# Changing a nanobody against a Vibrio aldolase

The target is 2,4-dihydroxyhept-2-ene-1,7-dioic acid aldolase from Vibrio, or possibly one domain of it.

Target sequence: MEKYTVIHSEHVSKYLVVLCRHFARKVEANWDDENGEVHFPMGKAYMRADGTTNTLTIRCTAEDEHKVNGVISIIDSHVNMFSRREALELSWQTT

Starting nanobody: EVQLVESGGGVVQPGGSLRLSCVASRILSSNSWMAWYRQTPGNQRDWLATILGNGMTFYADSVKGRFTVSRDNAKNTVYLQMNSLRPEDTALYYCRDLEDGYWGQGTLVTVSS

Here is the predicted structure of the unmutated complex.
């Protein structure tokens, strides 16, 4: 089961790094300036920052929709880590 | 620094029930997400259950239907209700504050006849 969101910003690489660095204190996470992977207890999040299109794609995957929505809830509750520059509200879509 | 203290462990017969408590030394924020793990000697800690700040709960397949996680923010406490206990549930049980990454010291549960 997978859902994704696309964030548009000139700061997408920074947002990816901030999110992944934050989660790495708690769970397994690997990232660079363009790609990130975070392993939550109930599922995973994959992130890709594209500086040419100014997009950050976040894909949340898990065994079922309930668990995917749990990963989404965690991501949504942390969007304020970079909202002081921009008001962000994420829209999630099924793949 | 948040300190987490687990309690409620003990010896119980198969089929029995226990309720574990995890008390935090500070007020848990509405954004905090808490989890229960368990560990047997020589093994890594196994994830059991997670409760999010919005009240959503998640369980490992091995405990789904038998264990229930809940929280009481007024008491800075997270609970794990364990029903239909089995000998394989014998372990040291830990709570964890996943927002800040802190672990409790653990409480021992022994399921034996």
């Amino acid at each position: 089961m997978e859902k994704y969101t696309v964030i548009h910003s000139e700061h997408v690489s920074k947002y990816l790094v901030v999110l992944c660095r934050h989660f790495a204190r708690k769970v397994e996470a690997n990232w660079d300036d363009e790609n990130g992977e975070v392993h939550f207890p109930m599922g995973k999040a994959y992130m890709r920052a594209d500086g040419t299109t100014n997009t950050l794609t976040i894909r949340c995957t898990a065994e079922d929709e309930h668990k995917v929505n749990g990963v989404i809830s965690i991501i949504d509750s942390h969007v304020n880590m970079f909202s002081r520059r921009e008001a962000l509200e994420l829209s999630w879509q099924t793949t | 620094e948040v300190q987490l203290v687990e309690s409620g462990g003990g010896v119980v017969q198969p089929g029995g029930s226990l309720r574990l408590s995890c008390v935090a030394s500070r007020i848990l924020s509405s954004n905090s997400w808490m989890a229960w793990y368990r560990q047997t000697p020589g093994n890594q800690r196994d994830w059991l259950a997670t409760i999010l700040g919005n009240g959503m709960t998640f369980y490992a397949d091995s405990v789904k239907g038998r264990f229930t996680v809940s929280r009481d923010n007024a008491k800075n406490t997270v609970y794990l209700q364990m029903n239909s206990l089995r000998p394989e549930d014998t372990a040291l049980y830990y709570c964890r504050d996943l927002e800040d990454g802190y672990w409790g010291q653990g409480t021992l549960v022994t399921v034996s006849s």

The target site includes helical residues from H22 to K26 and from H66 to H78, strand residue F40, and loop residues V27, P41, M42 and E63. Numbering is sequential along each chain and follows no antibody scheme. All structures and binding outcomes here are computed, not measured.

Each trial changes one binder residue in the current lead, the best design so far. A change carries forward only where stated.

## Trial 1: W33->Q

The binder's W33, in CDR1, rests against target F40 and I74. With glutamine, predicted binding is reduced. Q33 keeps I74 and hydrogen-bonds to target S77, while binder E99 gains a hydrogen bond to target H22. These polar gains apparently cannot replace nonpolar cover over F40.

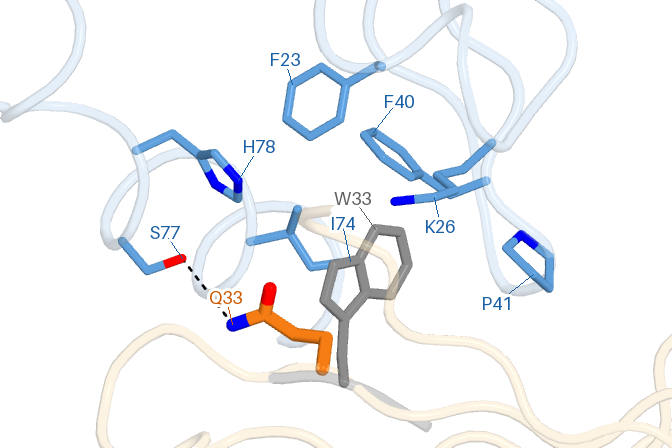
W33->Q near target F40, I74 and S77, with the old side chain gray, the new one orange and target residues blue. Dashes in these pictures mark polar contacts in a single prediction; the text follows the consensus of the predictions, so the two can differ.

## Trial 2: Y102->L

In CDR3, Y102 has no stable contact with the target. Leucine improves predicted binding and joins the current lead. It makes no stable contact either. Binder E99 gains the bond to target H22, but that also happened in trial 1, so the contacts leave the gain unexplained.

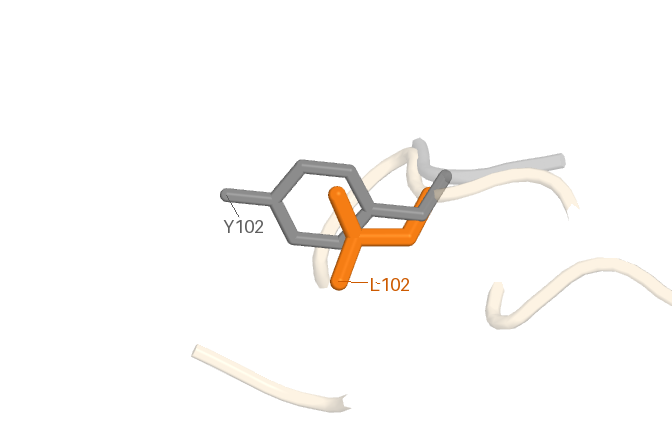
Y102->L, with no target residue close enough to draw.

## Trial 3: N54->G

N54 in CDR2 hydrogen-bonds to target S73. Glycine greatly reduces predicted binding. G54 has no lasting contact, so the lost bond is a likely cause, perhaps along with a more flexible loop.

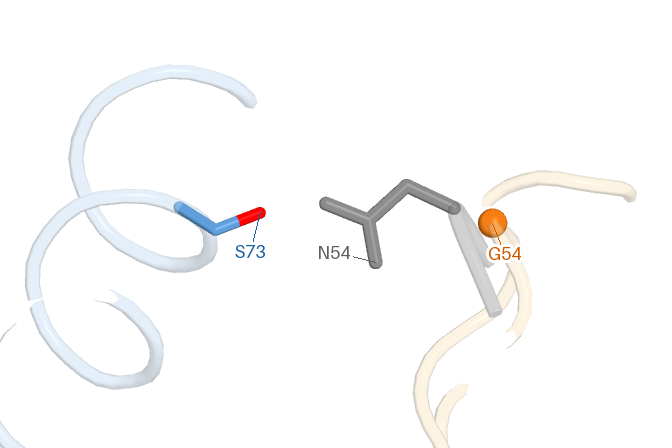
N54->G beside target S73.

## Trial 4: Y59->K

Y59 in CDR2 only grazes target K67. Predicted binding is greatly reduced with lysine. K59 grazes the same residue, so the contacts offer no explanation, though repulsion between the two lysines is possible.

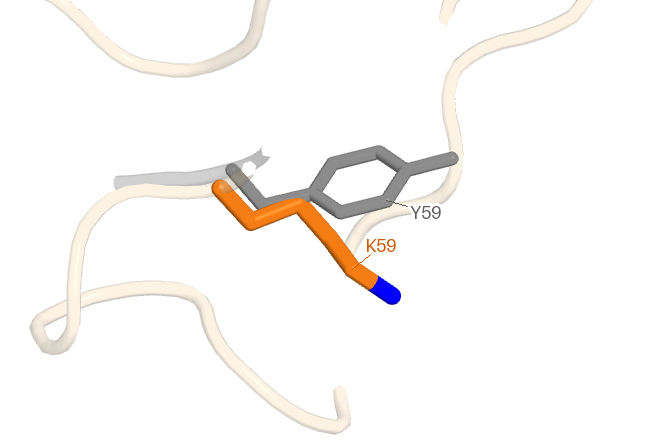
Y59->K, with no target residue near enough to show.

## Trial 5: E99->G

E99 in CDR3 hydrogen-bonds to target H22 and H78, and holds K26 through a backbone hydrogen bond and a salt bridge. Changing it to glycine reduces predicted binding. G99 merely brushes K26. Binder W33 and L98 gain some packing, but seemingly too little to replace the carboxylate's polar network.

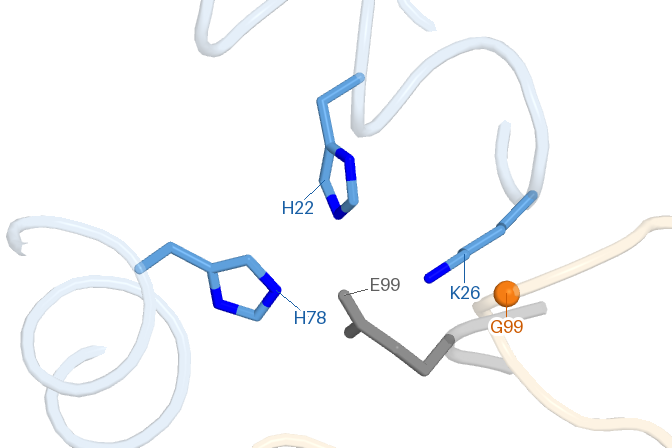
E99->G among target H22, K26 and H78.

## Trial 6: F58->S

The ring of F58, in CDR2, lies against target M42, H66, K67 and G70. Serine leaves predicted binding greatly reduced. The variant cannot be placed reliably on the target, so its contacts are unknown. A small polar group probably cannot supply the packing this patch needs.

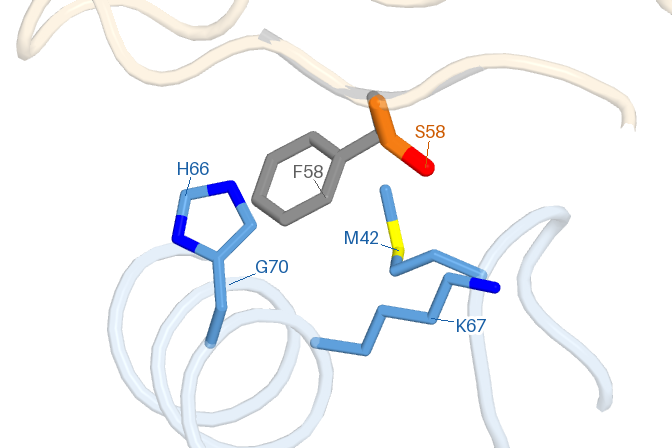
F58->S laid onto the earlier design's pose, with target M42, H66, K67 and G70.

## Trial 7: L52->M

L52 in CDR2 sits on target G70 and I74. With methionine, predicted binding is sharply reduced, and the modelled arrangement is uncertain. Since G70 has no side chain, it leaves a shallow spot on the helix, which leucine may fit better than a longer, flexible chain.

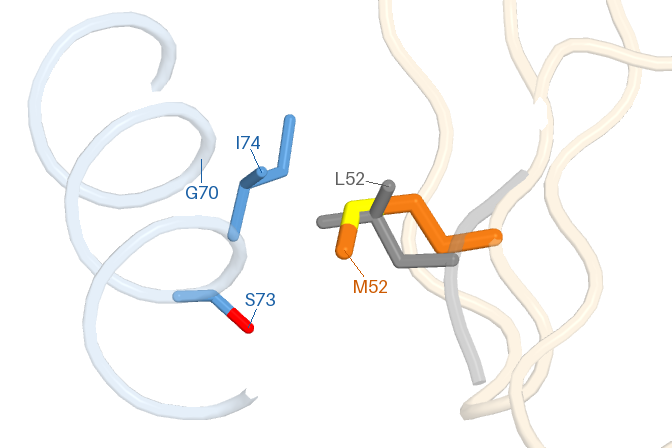
L52->M near target G70, S73 and I74.

## Trial 8: M56->Q

M56 in CDR2 covers target N69 and G70. Glutamine reduces predicted binding. Q56 hydrogen-bonds to target S73, but binder N54 loses its own bond there, and binder E99 loses target H22. The change seems to give up packing only to compete for an existing partner.

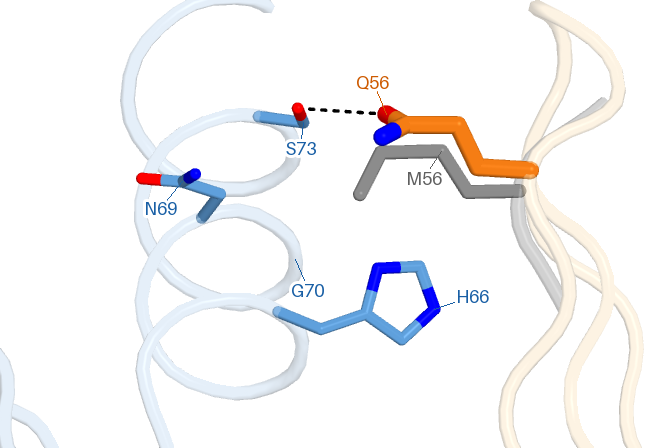
M56->Q alongside target N69, G70 and S73.

## Trial 9: T50->V

T50 in CDR2 touches target M42. Predicted binding is greatly improved by valine, which is carried forward. V50 packs against both P41 and M42, while binder R96 now sits near the like charge of target K26. Valine keeps threonine's shape but replaces its hydroxyl with a methyl, which probably suits the nonpolar proline and methionine.

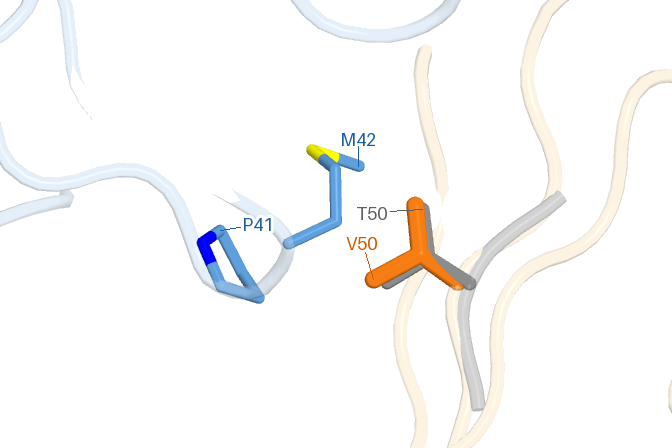
T50->V against target P41 and M42.

## Trial 10: L52->I

Binder L52 still rests on target G70 and I74. Its isomer, isoleucine, reduces predicted binding. I52 touches the same pair, so the contacts do not explain the loss. Together with trial 7, this suggests that exact shape matters here as well as hydrophobicity.

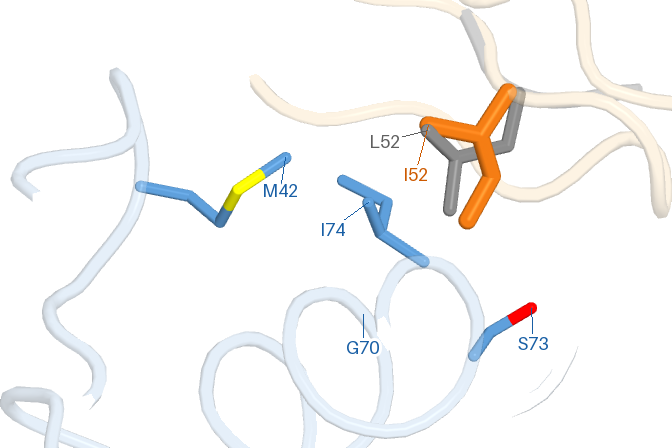
L52->I near target G70 and I74.

## Trial 11: F58->V

Binder F58 spans target M42, H66, K67 and G70. With valine, predicted binding is essentially unchanged, and the current lead keeps phenylalanine. V58 retains all but G70, and binder W33 and W47 gain packing on target P41 and M42, respectively, although binder D61 nears the like charge of target D64. Unlike serine, valine apparently preserves enough nonpolar contact.

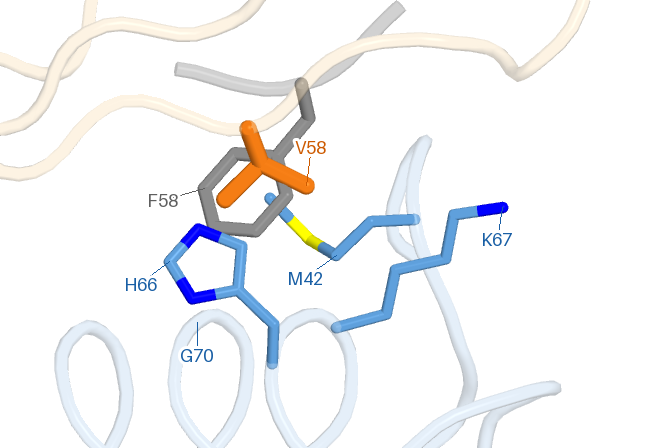
F58->V with target M42, H66, K67 and G70.

## Trial 12: L98->Y

L98 in CDR3 lightly touches target K26 and P41. Tyrosine greatly reduces predicted binding. Y98 packs against target V27 and P41, but its neighbors shift: binder W33 trades target F23 for P41, and binder E99 gains a salt bridge to K26 while losing its bond to H22. The bulky ring may disturb more than it adds.

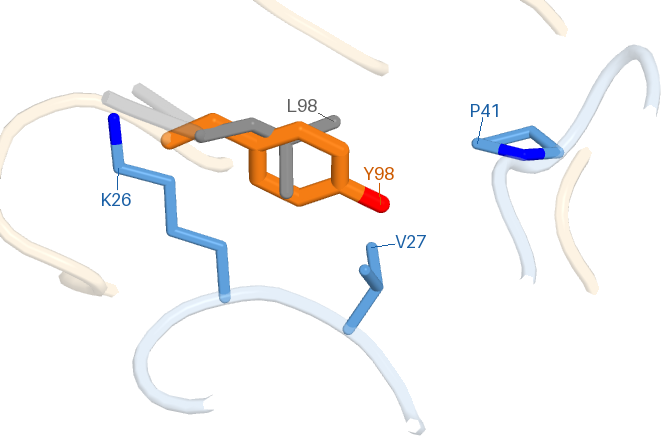
L98->Y beside target K26, V27 and P41.

## Trial 13: F58->Y

This change adds a hydroxyl to the binder ring that meets target M42, H66, K67 and G70. Predicted binding is greatly reduced, and no dependable pose emerges. The hydroxyl may lack room or a bonding partner, which would fit a patch that accepts valine but not serine.

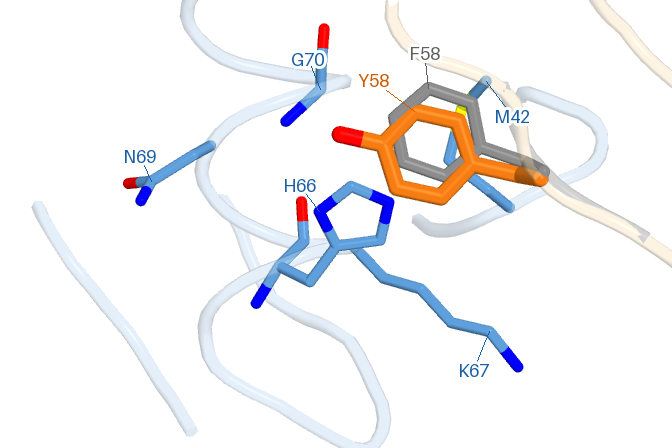
F58->Y laid onto the earlier design's pose, with target M42, H66, K67, N69 and G70.

## Trial 14: L98->A

Binder L98 makes only glancing contact with target K26 and P41. Trimming it to alanine reduces predicted binding. A98 just reaches K26, binder W33 again trades target F23 for P41, and binder E99 loses packing on target H78. Since larger and smaller replacements both lose, leucine may help position its neighbors.

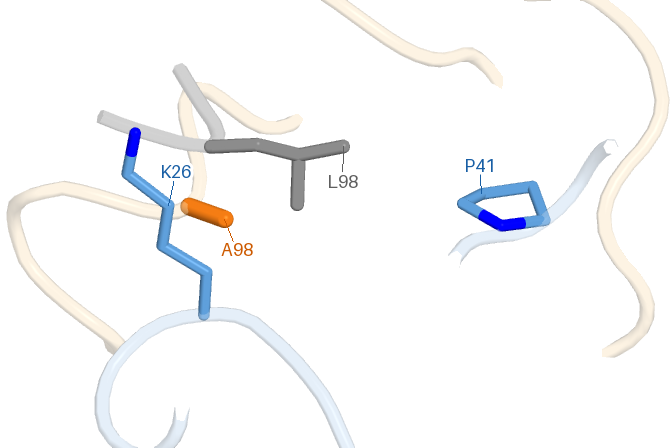
L98->A near target K26 and P41.

## Trial 15: R96->I

R96 in CDR3 holds its positive charge close to target K26. Isoleucine improves predicted binding and enters the current lead. I96 has no persistent target contact; elsewhere, binder W47 gains target M42 and binder M56 loses target G70. Relief of charge repulsion is the likeliest reason for the gain.

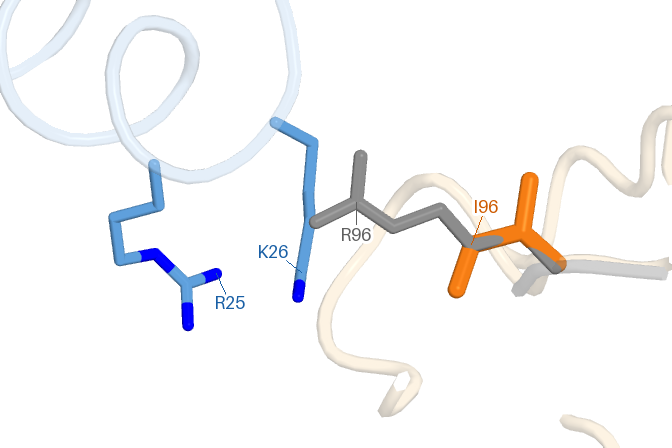
R96->I near target R25 and K26.

## Trial 16: W33->M

Binder W33 now lies against target F23, F40 and I74. Predicted binding is improved with methionine, and the change is kept. M33 holds all three partners, while binder N31, M56 and L98 gain packing on target H78, G70 and V27, respectively. Unlike glutamine, methionine stays nonpolar, and being slimmer than tryptophan may let nearby loops settle closer.

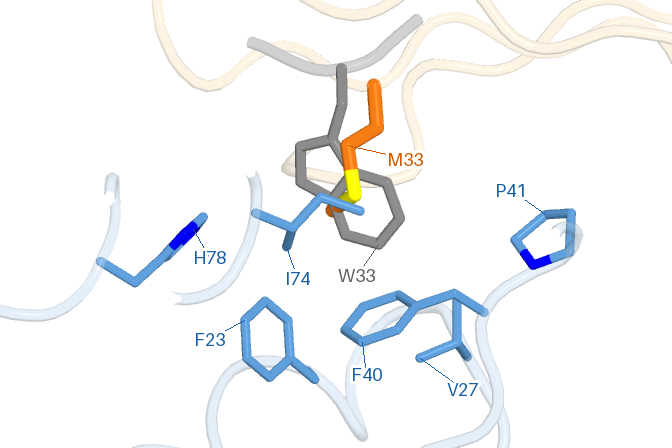
W33->M among target F23, F40 and I74.

## Trial 17: L102->F

Binder L102 now skims target K26. Phenylalanine leaves predicted binding about unchanged, so leucine stays. F102 also only skims K26, consistent with a position at the edge of the interface.

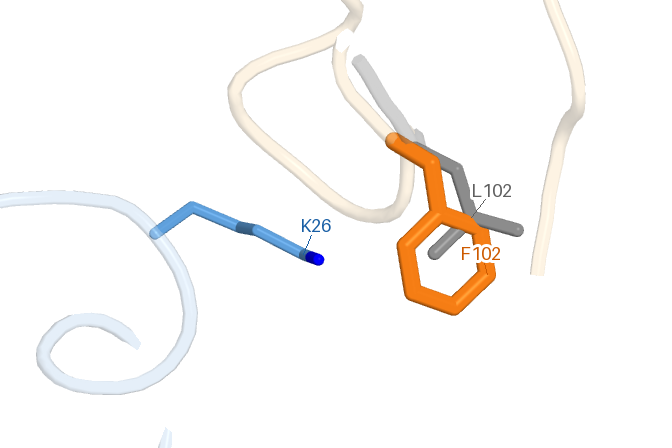
L102->F beside target K26.

## The final design: W33->M + T50->V + R96->I + Y102->L

The best design is the one from trial 16. Its predicted binding is greatly improved over the start, and its interface is modelled with confidence.

Final sequence: EVQLVESGGGVVQPGGSLRLSCVASRILSSNSMMAWYRQTPGNQRDWLAVILGNGMTFYADSVKGRFTVSRDNAKNTVYLQMNSLRPEDTALYYCIDLEDGLWGQGTLVTVSS

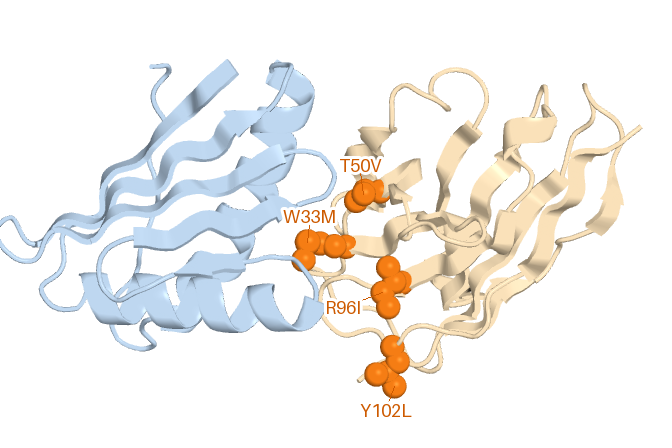
The whole final complex, with the target pale blue, the binder pale orange and side chains that differ from the start as orange spheres.

## What this target wants from a binder

The predictions favor a closely fitted nonpolar center. On the binder, that means methionine at 33 against target F23, F40 and I74, valine at 50 against P41 and M42, leucine at 52 against G70 and I74, and methionine at 56 over N69 and G70. Binder position 58 accepts phenylalanine or valine, while 98 does best with leucine among the residues tried.

Around this center, they favor keeping the hydrogen bonds from binder N54 to target S73 and from binder E99 to target H22 and H78. The final model also pairs binder E1 with target K26 and binder D100 with target R25, though no trial tests these salt bridges.

The predictions argue against polar side chains at binder positions 33, 50 and 56, hydroxyls at 58, positive charge at 59 or 96, and glycine at 54 or 99. Even conservative replacements of L52 fare poorly, and a new contact is worth little if it displaces others nearby.